The site on this gamma-glutamylcyclotransferase from spider mites (Tetranychidae) posed a mixed chemical problem. Helices and strands presented hydrophobic side chains among charged and polar ones, so a binder had to cover the former without leaving the latter short of partners.

Target sequence: MSQNTIRYFCYGSNLLSDRIHVRLKSATVISNGTLDDYKLTFSGYSKLWKGATANIIPHQGSKVIGVIWSITYKDLEQLNLQEDGYRLIAVNINVDQGEVIECITYVQTNEEIQRGKDILGSQDGIPSTVYKGVIIKGAVEHKLPESYIEMIKTFKAIENVDCELAHLV

Starting nanobody, numbered sequentially rather than by an antibody scheme: EVQLVESGGGLVQPGGSLRLSCAASGRTFSDYIFGWFRQAPGQEREFVALILAENGFTDYSDSAKGRFTISRDNAKNTVYLQMNSLKPEDTGVYFCAALKNSGRFKFYWGQGTQVTVSS

Structure prediction before any mutation:
Amino acid sequence: MSQNTIRYFCYGSNLLSDRIHVRLKSATVISNGTLDDYKLTFSGYSKLWKGATANIIPHQGSKVIGVIWSITYKDLEQLNLQEDGYRLIAVNINVDQGEVIECITYVQTNEEIQRGKDILGSQDGIPSTVYKGVIIKGAVEHKLPESYIEMIKTFKAIENVDCELAHLV
Amino acid sequence: EVQLVESGGGLVQPGGSLRLSCAASGRTFSDYIFGWFRQAPGQEREFVALILAENGFTDYSDSAKGRFTISRDNAKNTVYLQMNSLKPEDTGVYFCAALKNSGRFKFYWGQGTQVTVSS
């Protein structure tokens, strides 16, 4: 089989190698990277994570920092099966030495954002403690800037007693 | 749901060109990511090219880059693969593929069109 790869920028739970390799066994890191003029937010609802999940929205002056993975087309199919409520877009990611790498990434659909408001009500936009913990652990693993990690820590979190993925943190 | 019908394959000499077409039926053409894959005898199906729906992003395998161009015509619900500088190694059955850009879907596949590059 001739294996060809695509560049996937992640900013959520797939920052953590132990998480992404659950489904995307062959994923390998290319680089850390920065997406300009987008802002990390939380919206939607995941029954798996028991809270809102990571999203990015256009926001001039803000940045999203994450990891660029190399994945196969089979990995992309698995990722798309996993990412219910998201859609693919292309983004330009700044990496070292002023280089820009064009990547695919996921953003939530408007329907998923609204579904989160409907389900979570007054807790809309709040991730679970486990989910937030996985993101922070992944960010530390890849040595994302400390100021960015501290910003992530400032998000409120919903306490969970029954998340199947708690073992990741 | 989407149905895919490929056309434009044939026999061509090395260095020649072909343009493959993939007609997609369905009112949600814009909801799909499209790609071209190929399969030589005795080999697994391999990626050739991908095009996203939303912003025209394209990507190519190493063997296709610089020689092949994927494009889409939303008015005709059709995806194309322009193949230039063809080599015997490009011989195979070429499949159009579609992936819905949201939800829990696997690739939908066409039936394929044969491309043969030989002198």
């Amino acid at each position: 089989m001739s294996q060809n790869t695509i560049r996937y920028f992640c900013y959520g739970s797939n920052l953590l190698s132990d998480r992404i390799h659950v489904r995307l066994k062959s994923a390998t890191v290319i680089s850390n990277g920065t997406l300009d003029d987008y802002k990390l937010t939380f919206s939607g609802y995941s029954k798996l994570w028991k809270g809102a999940t990571a999203n990015i929205i256009p926001h001039q002056g803000s940045k999203v920092i994450g990891v660029i993975w190399s994945i196969t087309y089979k990995d992309l199919e698995q990722l798309n099966l996993q990412e219910d409520g998201y859609r693919l877009i292309a983004v330009n990611i700044n990496v070292d030495q002023g280089e820009v790498i064009e990547c695919i990434t996921y953003v939530q659909t408007n329907e998923e954002i609204q579904r989160g408001k409907d389900i979570l009500g007054s807790q809309d936009g709040i991730p679970s403690t486990v989910y937030k913990g996985v993101i922070i652990k992944g960010a530390v693993e890849h040595k994302l800037p400390e100021s960015y990690i501290e910003m992530i820590k400032t998000f409120k979190a919903i306490e969970n007693v029954d998340c199947e993925l708690a073992h990741l943190v | 749901e989407v149905q895919l019908v490929e056309s434009g394959g044939g026999l061509v000499q090395p260095g020649g060109s072909l343009r493959l077409s993939c007609a997609a039926s369905g009112r949600t053409f814009s909801d799909y990511i499209f790609g071209w894959f190929r399969q030589a005898p005795g080999q697994e199906r391999e990626f050739v090219a991908l095009i996203l729906a939303e912003n025209g992003f394209t990507d190519y395998s190493d063997s296709a880059k610089g020689r092949f161009t994927i494009s889409r015509d939303n008015a005709k619900n059709t995806v194309y693969l322009q193949m230039n500088s063809l080599k015997p190694e490009d011989t195979g059955v070429y499949f159009c593929a579609a992936l819905k850009n949201s939800g829990r879907f696997k690739f939908y596949w066409g039936q394929g069109t044969q491309v043969t590059v030989s002198s």

All structures and binding effects described here were predicted, not measured.

## Mutant 1: N101L

With N101L, the complex was predicted to form less readily than with the starting design. In CDR3, Asn101 had rested on target Arg87 and Leu88 and hydrogen-bonded to the Leu88 backbone. Leucine bonded there through its main chain but packed only against Arg87, apparently a poor trade in this loop. The starting design remained the current lead.

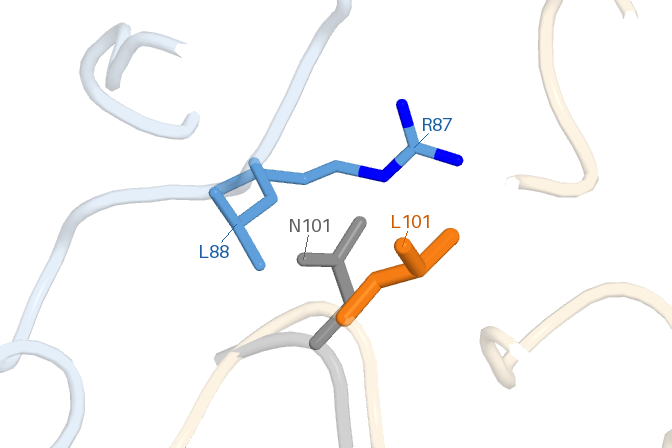
N101L beside target Arg87 and Leu88, with the old side chain gray, the new one orange and target residues blue. Each close-up shows one of several predicted models, with close polar atoms joined by dashes; the text goes by what most predictions agree on, which may be fewer bonds.

## Mutant 2: L50D/F57V/G103N

L50D/F57V/G103N was classified as strongly affinity-reducing in the prediction and yielded no reliable pose. In CDR2, Phe57 had covered target Ala90, Glu102 and Ile104, while Leu50 and CDR3 Gly103 made only glancing contact. Lost hydrophobic surface may have contributed, but no replacement could be singled out.

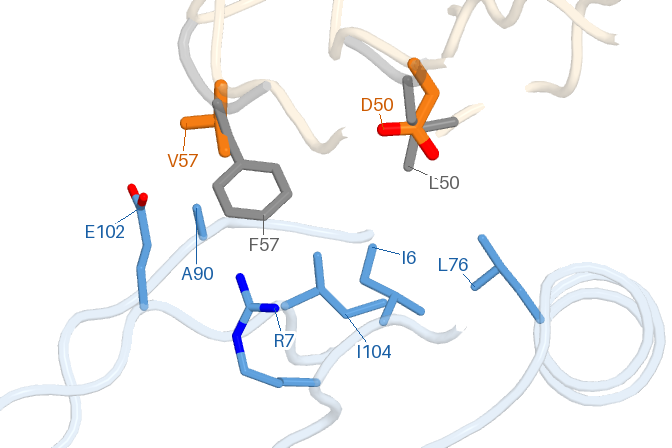
F57V and L50D, laid onto the earlier pose, near target Ile6, Ala90, Glu102 and Ile104.

## Mutant 3: F105S

In mutant F105S, predicted target binding was enhanced, making it the current lead. The CDR3 phenylalanine had only brushed target Asn80 and Leu81, whereas serine hydrogen-bonded to Asn80 through both backbone and side chain. Binder Arg104 also ceased to lie near the like-charged target Arg23. Better polar pairing probably helped.

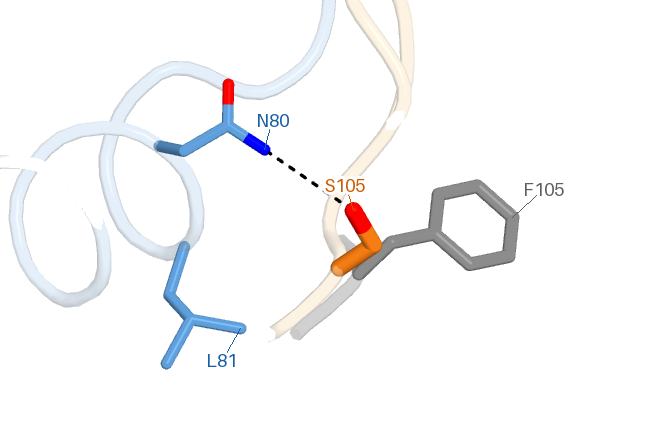
F105S beside target Asn80 and Leu81.

## Mutant 4: L99N/N101S/R104T

For the L99N/N101S/R104T variant, computed affinity declined sharply, and no dependable complex emerged. Leu99 had packed against target Leu76 and Asn80, Asn101 against Arg87 and Leu88, and Arg104 against Leu81 and Asp84. Altering three CDR3 contacts together obscured which mattered.

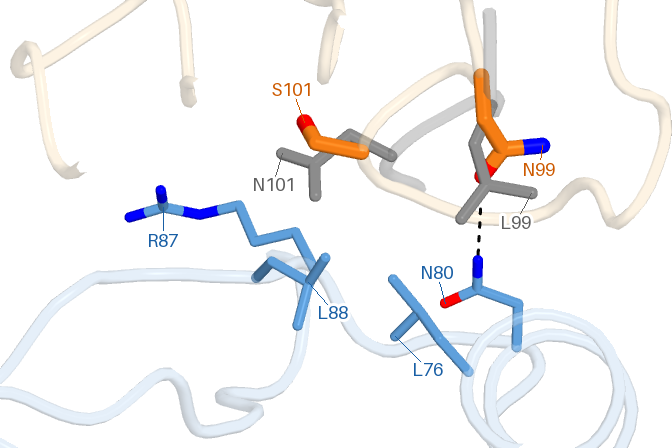
N101S and L99N with target Leu76, Asn80, Arg87 and Leu88.

## Mutant 5: F107L

The modelled affinity of F107L was far lower than that of the current lead. Phe107 in CDR3 had lain against target Glu77 and bonded to it through the backbone; leucine scarcely reached it. Binder Leu99 also lost target Leu76, and Leu52 lost Ala90, suggesting that the ring helped seat the wider interface.

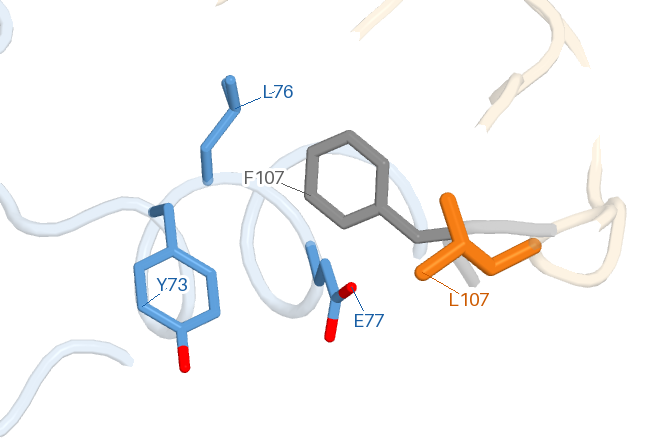
F107L with target Tyr73, Leu76 and Glu77.

## Mutant 6: L99M/S102T/S105P

Predicted affinity after L99M/S102T/S105P was greatly reduced. Methionine kept the leucine's contacts, and Thr102 settled against target Arg87. Proline, which has neither a backbone NH nor a hydroxyl, exchanged both Asn80 hydrogen bonds for packing, and binder Lys106 left target Glu77 and Leu81. Proline was thus a plausible, unproven cause.

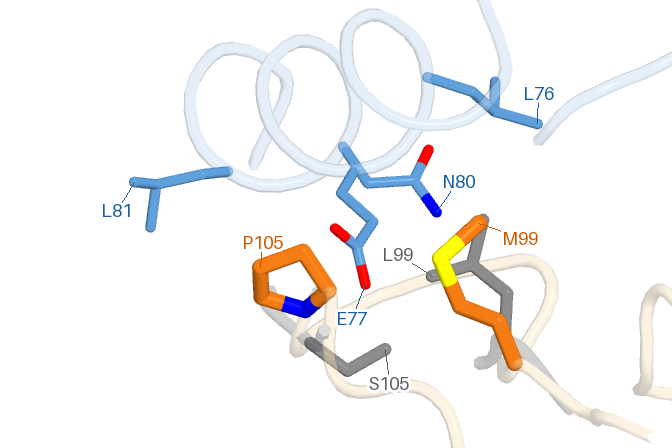
S105P and L99M with target Leu76, Glu77, Asn80 and Leu81.

## Mutant 7: G56S/S102T/R104G

With G56S/S102T/R104G, the complex was expected to form more readily, and this became the current lead. Ser56 in CDR2 made no stable contact, while Thr102 packed against target Thr109. Gly104 gave up arginine's packing on Leu81 and Asp84 but paired its backbone with that of Asn80, and binder Asn101 did likewise with Leu88. Closer main-chain pairing may have explained the joint gain.

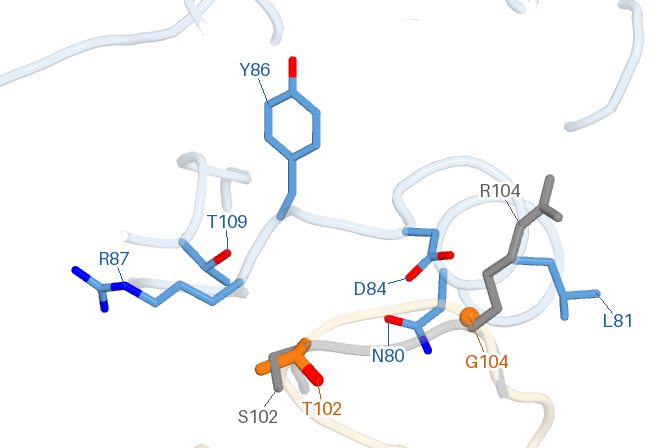
S102T and R104G with target Asn80, Leu81, Asp84, Arg87 and Thr109.

## Mutant 8: N101S/G104E/S105P

The prediction classed N101S/G104E/S105P as strongly affinity-reducing. Ser101 lost the main-chain bond to target Leu88, and Pro105 lost both bonds to Asn80, although Glu104 still bonded to Asn80 through its backbone. The thinner hydrogen-bond network probably outweighed proline's new packing on Leu81.

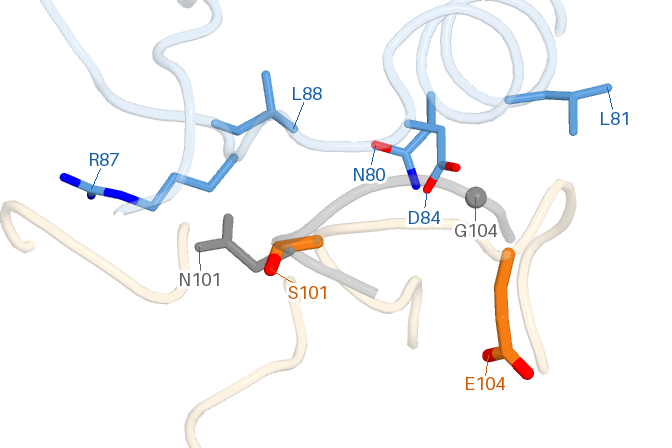
N101S and G104E with target Asn80, Leu81, Asp84, Arg87 and Leu88.

## Mutant 9: L99W

In mutant L99W, computed target binding was greatly diminished. Despite its size, tryptophan only grazed target Leu76 and Asn80, where leucine had packed. Binder Lys100 and Ser105 each lost a hydrogen bond to Asn80, suggesting that the indole fitted poorly and displaced the loop.

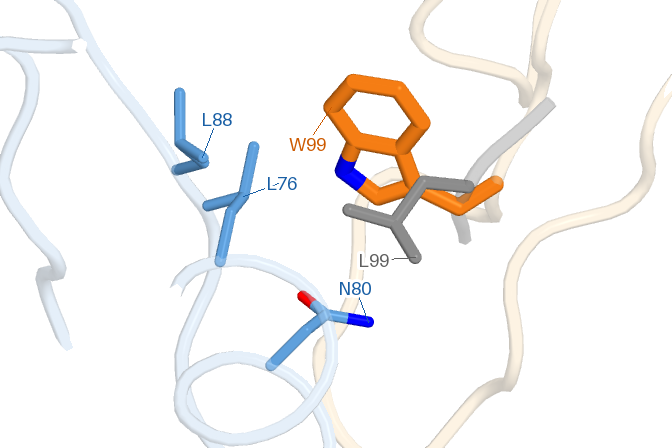
L99W with target Leu76, Asn80 and Leu88.

## Mutant 10: G103R

For the G103R variant, predicted affinity declined. Arginine formed a salt bridge with target Asp84, which glycine had hardly touched. However, binder residues 101, 104 and 105 lost backbone hydrogen bonds to Leu88 or Asn80. Accommodating the side chain seemed to cost more than the ion pair returned.

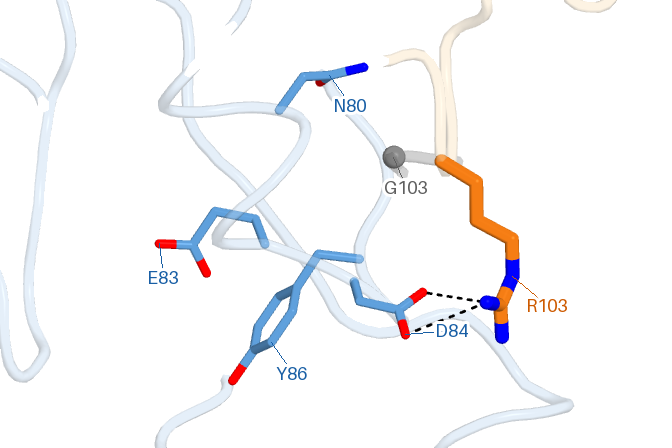
G103R with target Asn80, Glu83, Asp84 and Tyr86.

## Mutant 11: L52F/F57L/S105H

Compared with the current lead, L52F/F57L/S105H had lower modelled affinity. In CDR2, Phe52 extended its packing to target Leu88 and Ile104, but Leu57 retained only Ala90. His105 kept just the backbone bond to Asn80, and binder Asp59 came near the like-charged target Glu102. The new ring apparently did not offset these changes.

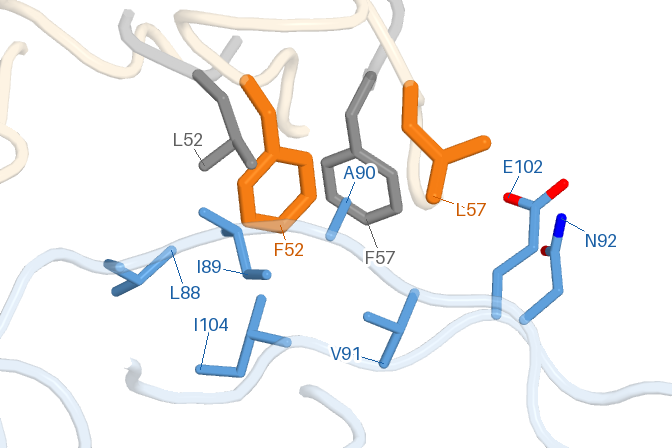
L52F and F57L with target Leu88, Ile89, Ala90, Glu102 and Ile104.

## Mutant 12: L52V/L99Q/G104N

Expected affinity after L52V/L99Q/G104N was sharply reduced, with no credible pose to inspect. Leu52 had covered target Ile89 and Ala90, Leu99 had met Leu76 and Asn80, and Gly104 had paired with the Asn80 backbone. A shorter side chain, added polarity or lost flexibility could each have been responsible.

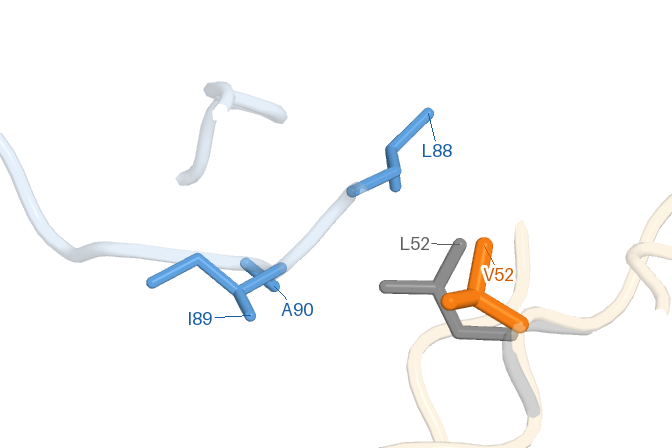
L52V with target Leu88, Ile89 and Ala90.

## Mutant 13: I33A/K100R/N101L

With I33A/K100R/N101L, the complex was predicted to form more readily, giving a new current lead. Ala33 in CDR1 relinquished a marginal contact with target Leu88, and Arg100 kept the backbone bond to Asn80. Leu101 retained its main-chain bond to Leu88 while packing on both Arg87 and Leu88, and binder Leu52 also reached Leu88. Since N101L alone had fared worse earlier, its value probably depended on its surroundings, perhaps the remodelled CDR3 or the smaller residue 33.

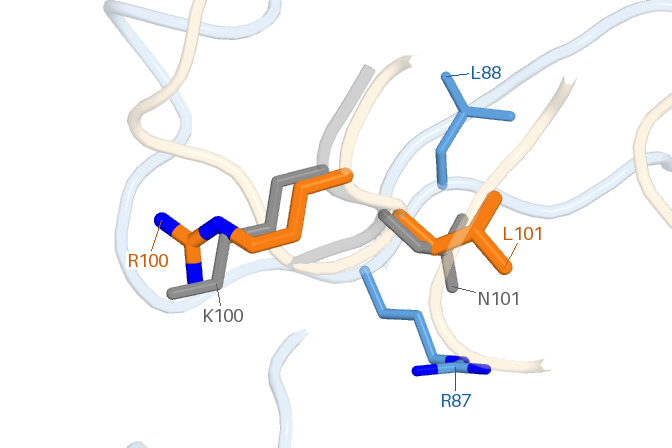
N101L and K100R with target Arg87 and Leu88.

## Mutant 14: S30I

S30I was classified as essentially affinity-neutral in the prediction and was not carried forward. Serine and isoleucine alike only skimmed target Arg87, so this CDR1 position probably lay too far out for added hydrophobicity to matter.

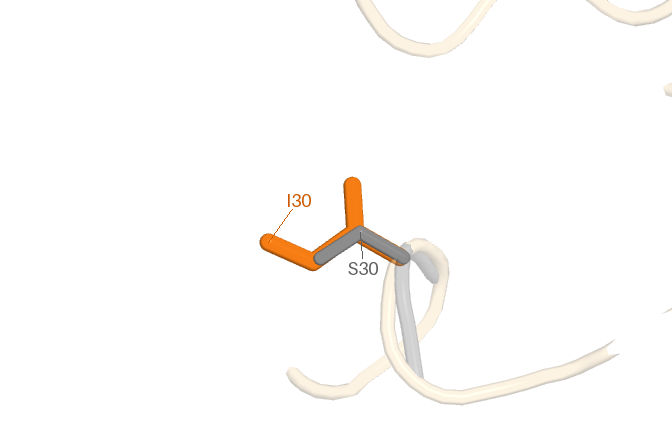
S30I, with no target residue close enough to be drawn.

## Mutant 15: T102S/G103A/F107P

In mutant T102S/G103A/F107P, modelled target binding was greatly diminished. Residue 102 remained peripheral. Ala103 kept the bond that glycine now made to the target Tyr86 backbone and added packing on Asn80, Glu83 and Tyr106. Pro107, however, lost the backbone bond to Glu77, and binder Arg100 and Ser105 each lost a bond to Asn80. Either the methyl or the proline might have strained the loop.

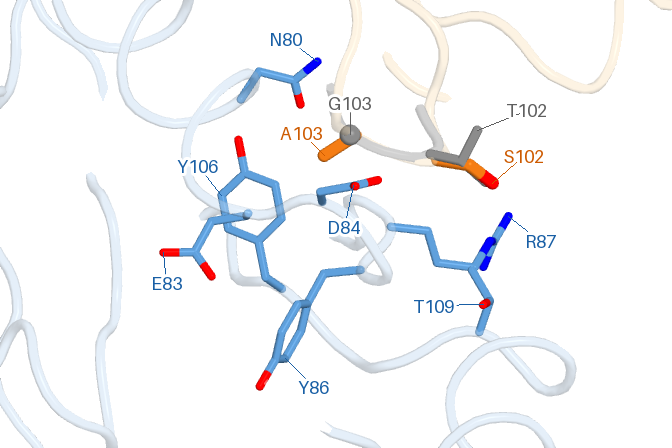
G103A and T102S with target Asn80, Glu83, Tyr86, Arg87, Tyr106 and Thr109.

## Mutant 16: S105R

For the S105R variant, predicted affinity held roughly steady, and serine was retained. Arginine preserved the backbone bond to target Asn80 without the side-chain bond. This suggested that the main-chain interaction, rather than serine's hydroxyl or small size, was what counted.

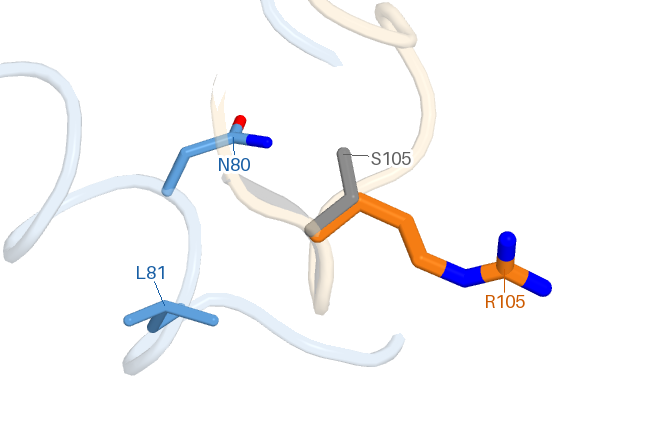
S105R beside target Asn80 and Leu81.

## Mutant 17: G103D

The computed affinity of G103D fell far below that of the current lead. Aspartate lost glycine's pairing with the target Tyr86 backbone and only grazed Asp84, while binder Leu101 and Gly104 lost their main-chain bonds to Leu88 and Asn80. Charge repulsion may have contributed, but arginine had also fared worse, pointing to limited room.

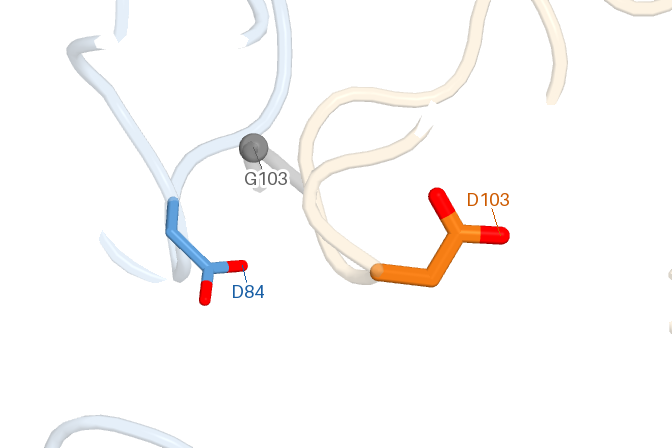
G103D beside target Asp84, with the old binder laid onto the new pose.

## Mutant 18: F57I/R100Y/F107Y

Predicted affinity after F57I/R100Y/F107Y was greatly reduced. Ile57 lost contact with target Ile104, and Tyr100 kept the backbone bond to Asn80. Tyr107 preserved the Glu77 contacts and added packing and a hydrogen bond at Tyr73. The contacts did not readily explain so large a decline.

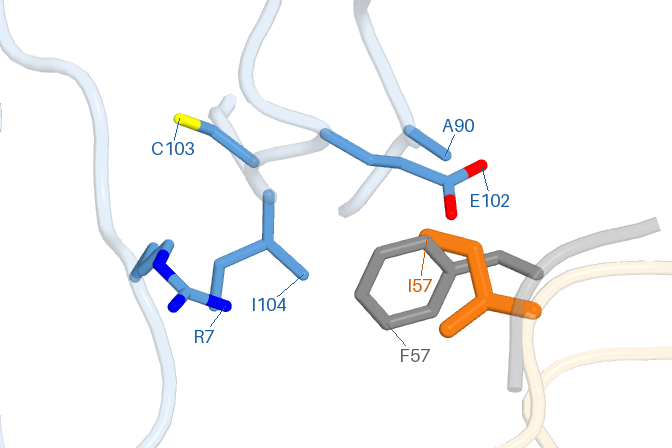
F57I with target Arg7, Ala90, Glu102 and Ile104.

## The resulting design

Mutant 13 was the overall best, with a confidently modelled interface and far better predicted binding than the start. It carried I33A/G56S/K100R/N101L/S102T/R104G/F105S.

Final sequence: EVQLVESGGGLVQPGGSLRLSCAASGRTFSDYAFGWFRQAPGQEREFVALILAENSFTDYSDSAKGRFTISRDNAKNTVYLQMNSLKPEDTGVYFCAALRLTGGSKFYWGQGTQVTVSS

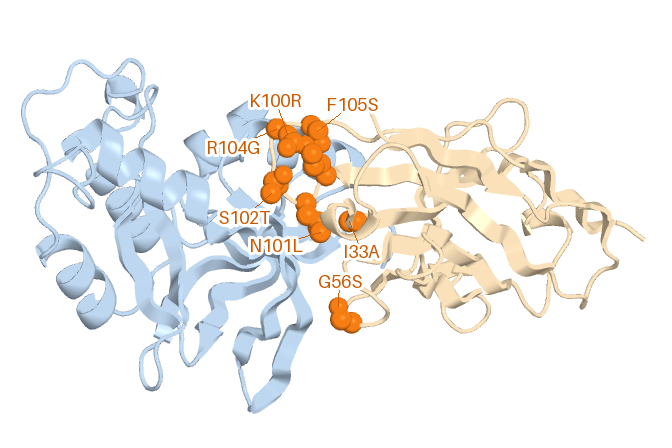
The final complex, with the target pale blue, the binder pale orange and side chains that differ from the start as orange spheres.

The predictions favored a CDR3 that recognized this target largely through its own backbone: residues 100, 104 and 105 bonded to target Asn80, 101 to Leu88, 103 to Tyr86 and 107 to Glu77. Glycine was preferred at 103 and featured in the best designs at 104, while 105 accepted serine or arginine. Leucine suited 99, phenylalanine suited 107, and leucine at 101 appeared useful only in the right surroundings.

Around this loop, the favored design kept hydrophobic Leu52 and Phe57 over target Leu88 to Ala90 and Ile104, although those two positions were only varied in combinations. Framework Phe37 and Phe47 against target Tyr73, and salt bridges from binder Glu44 to Lys74 and Asp59 to Arg7, were present but untested.

The predictions argued against charged side chains at 103, tryptophan at 99 and leucine at 107. Less directly, they disfavored polar residues at 99, proline at 105 or 107, and aliphatic residues at 57. New side-chain contacts generally did not pay when the loop lost backbone hydrogen bonds to make them.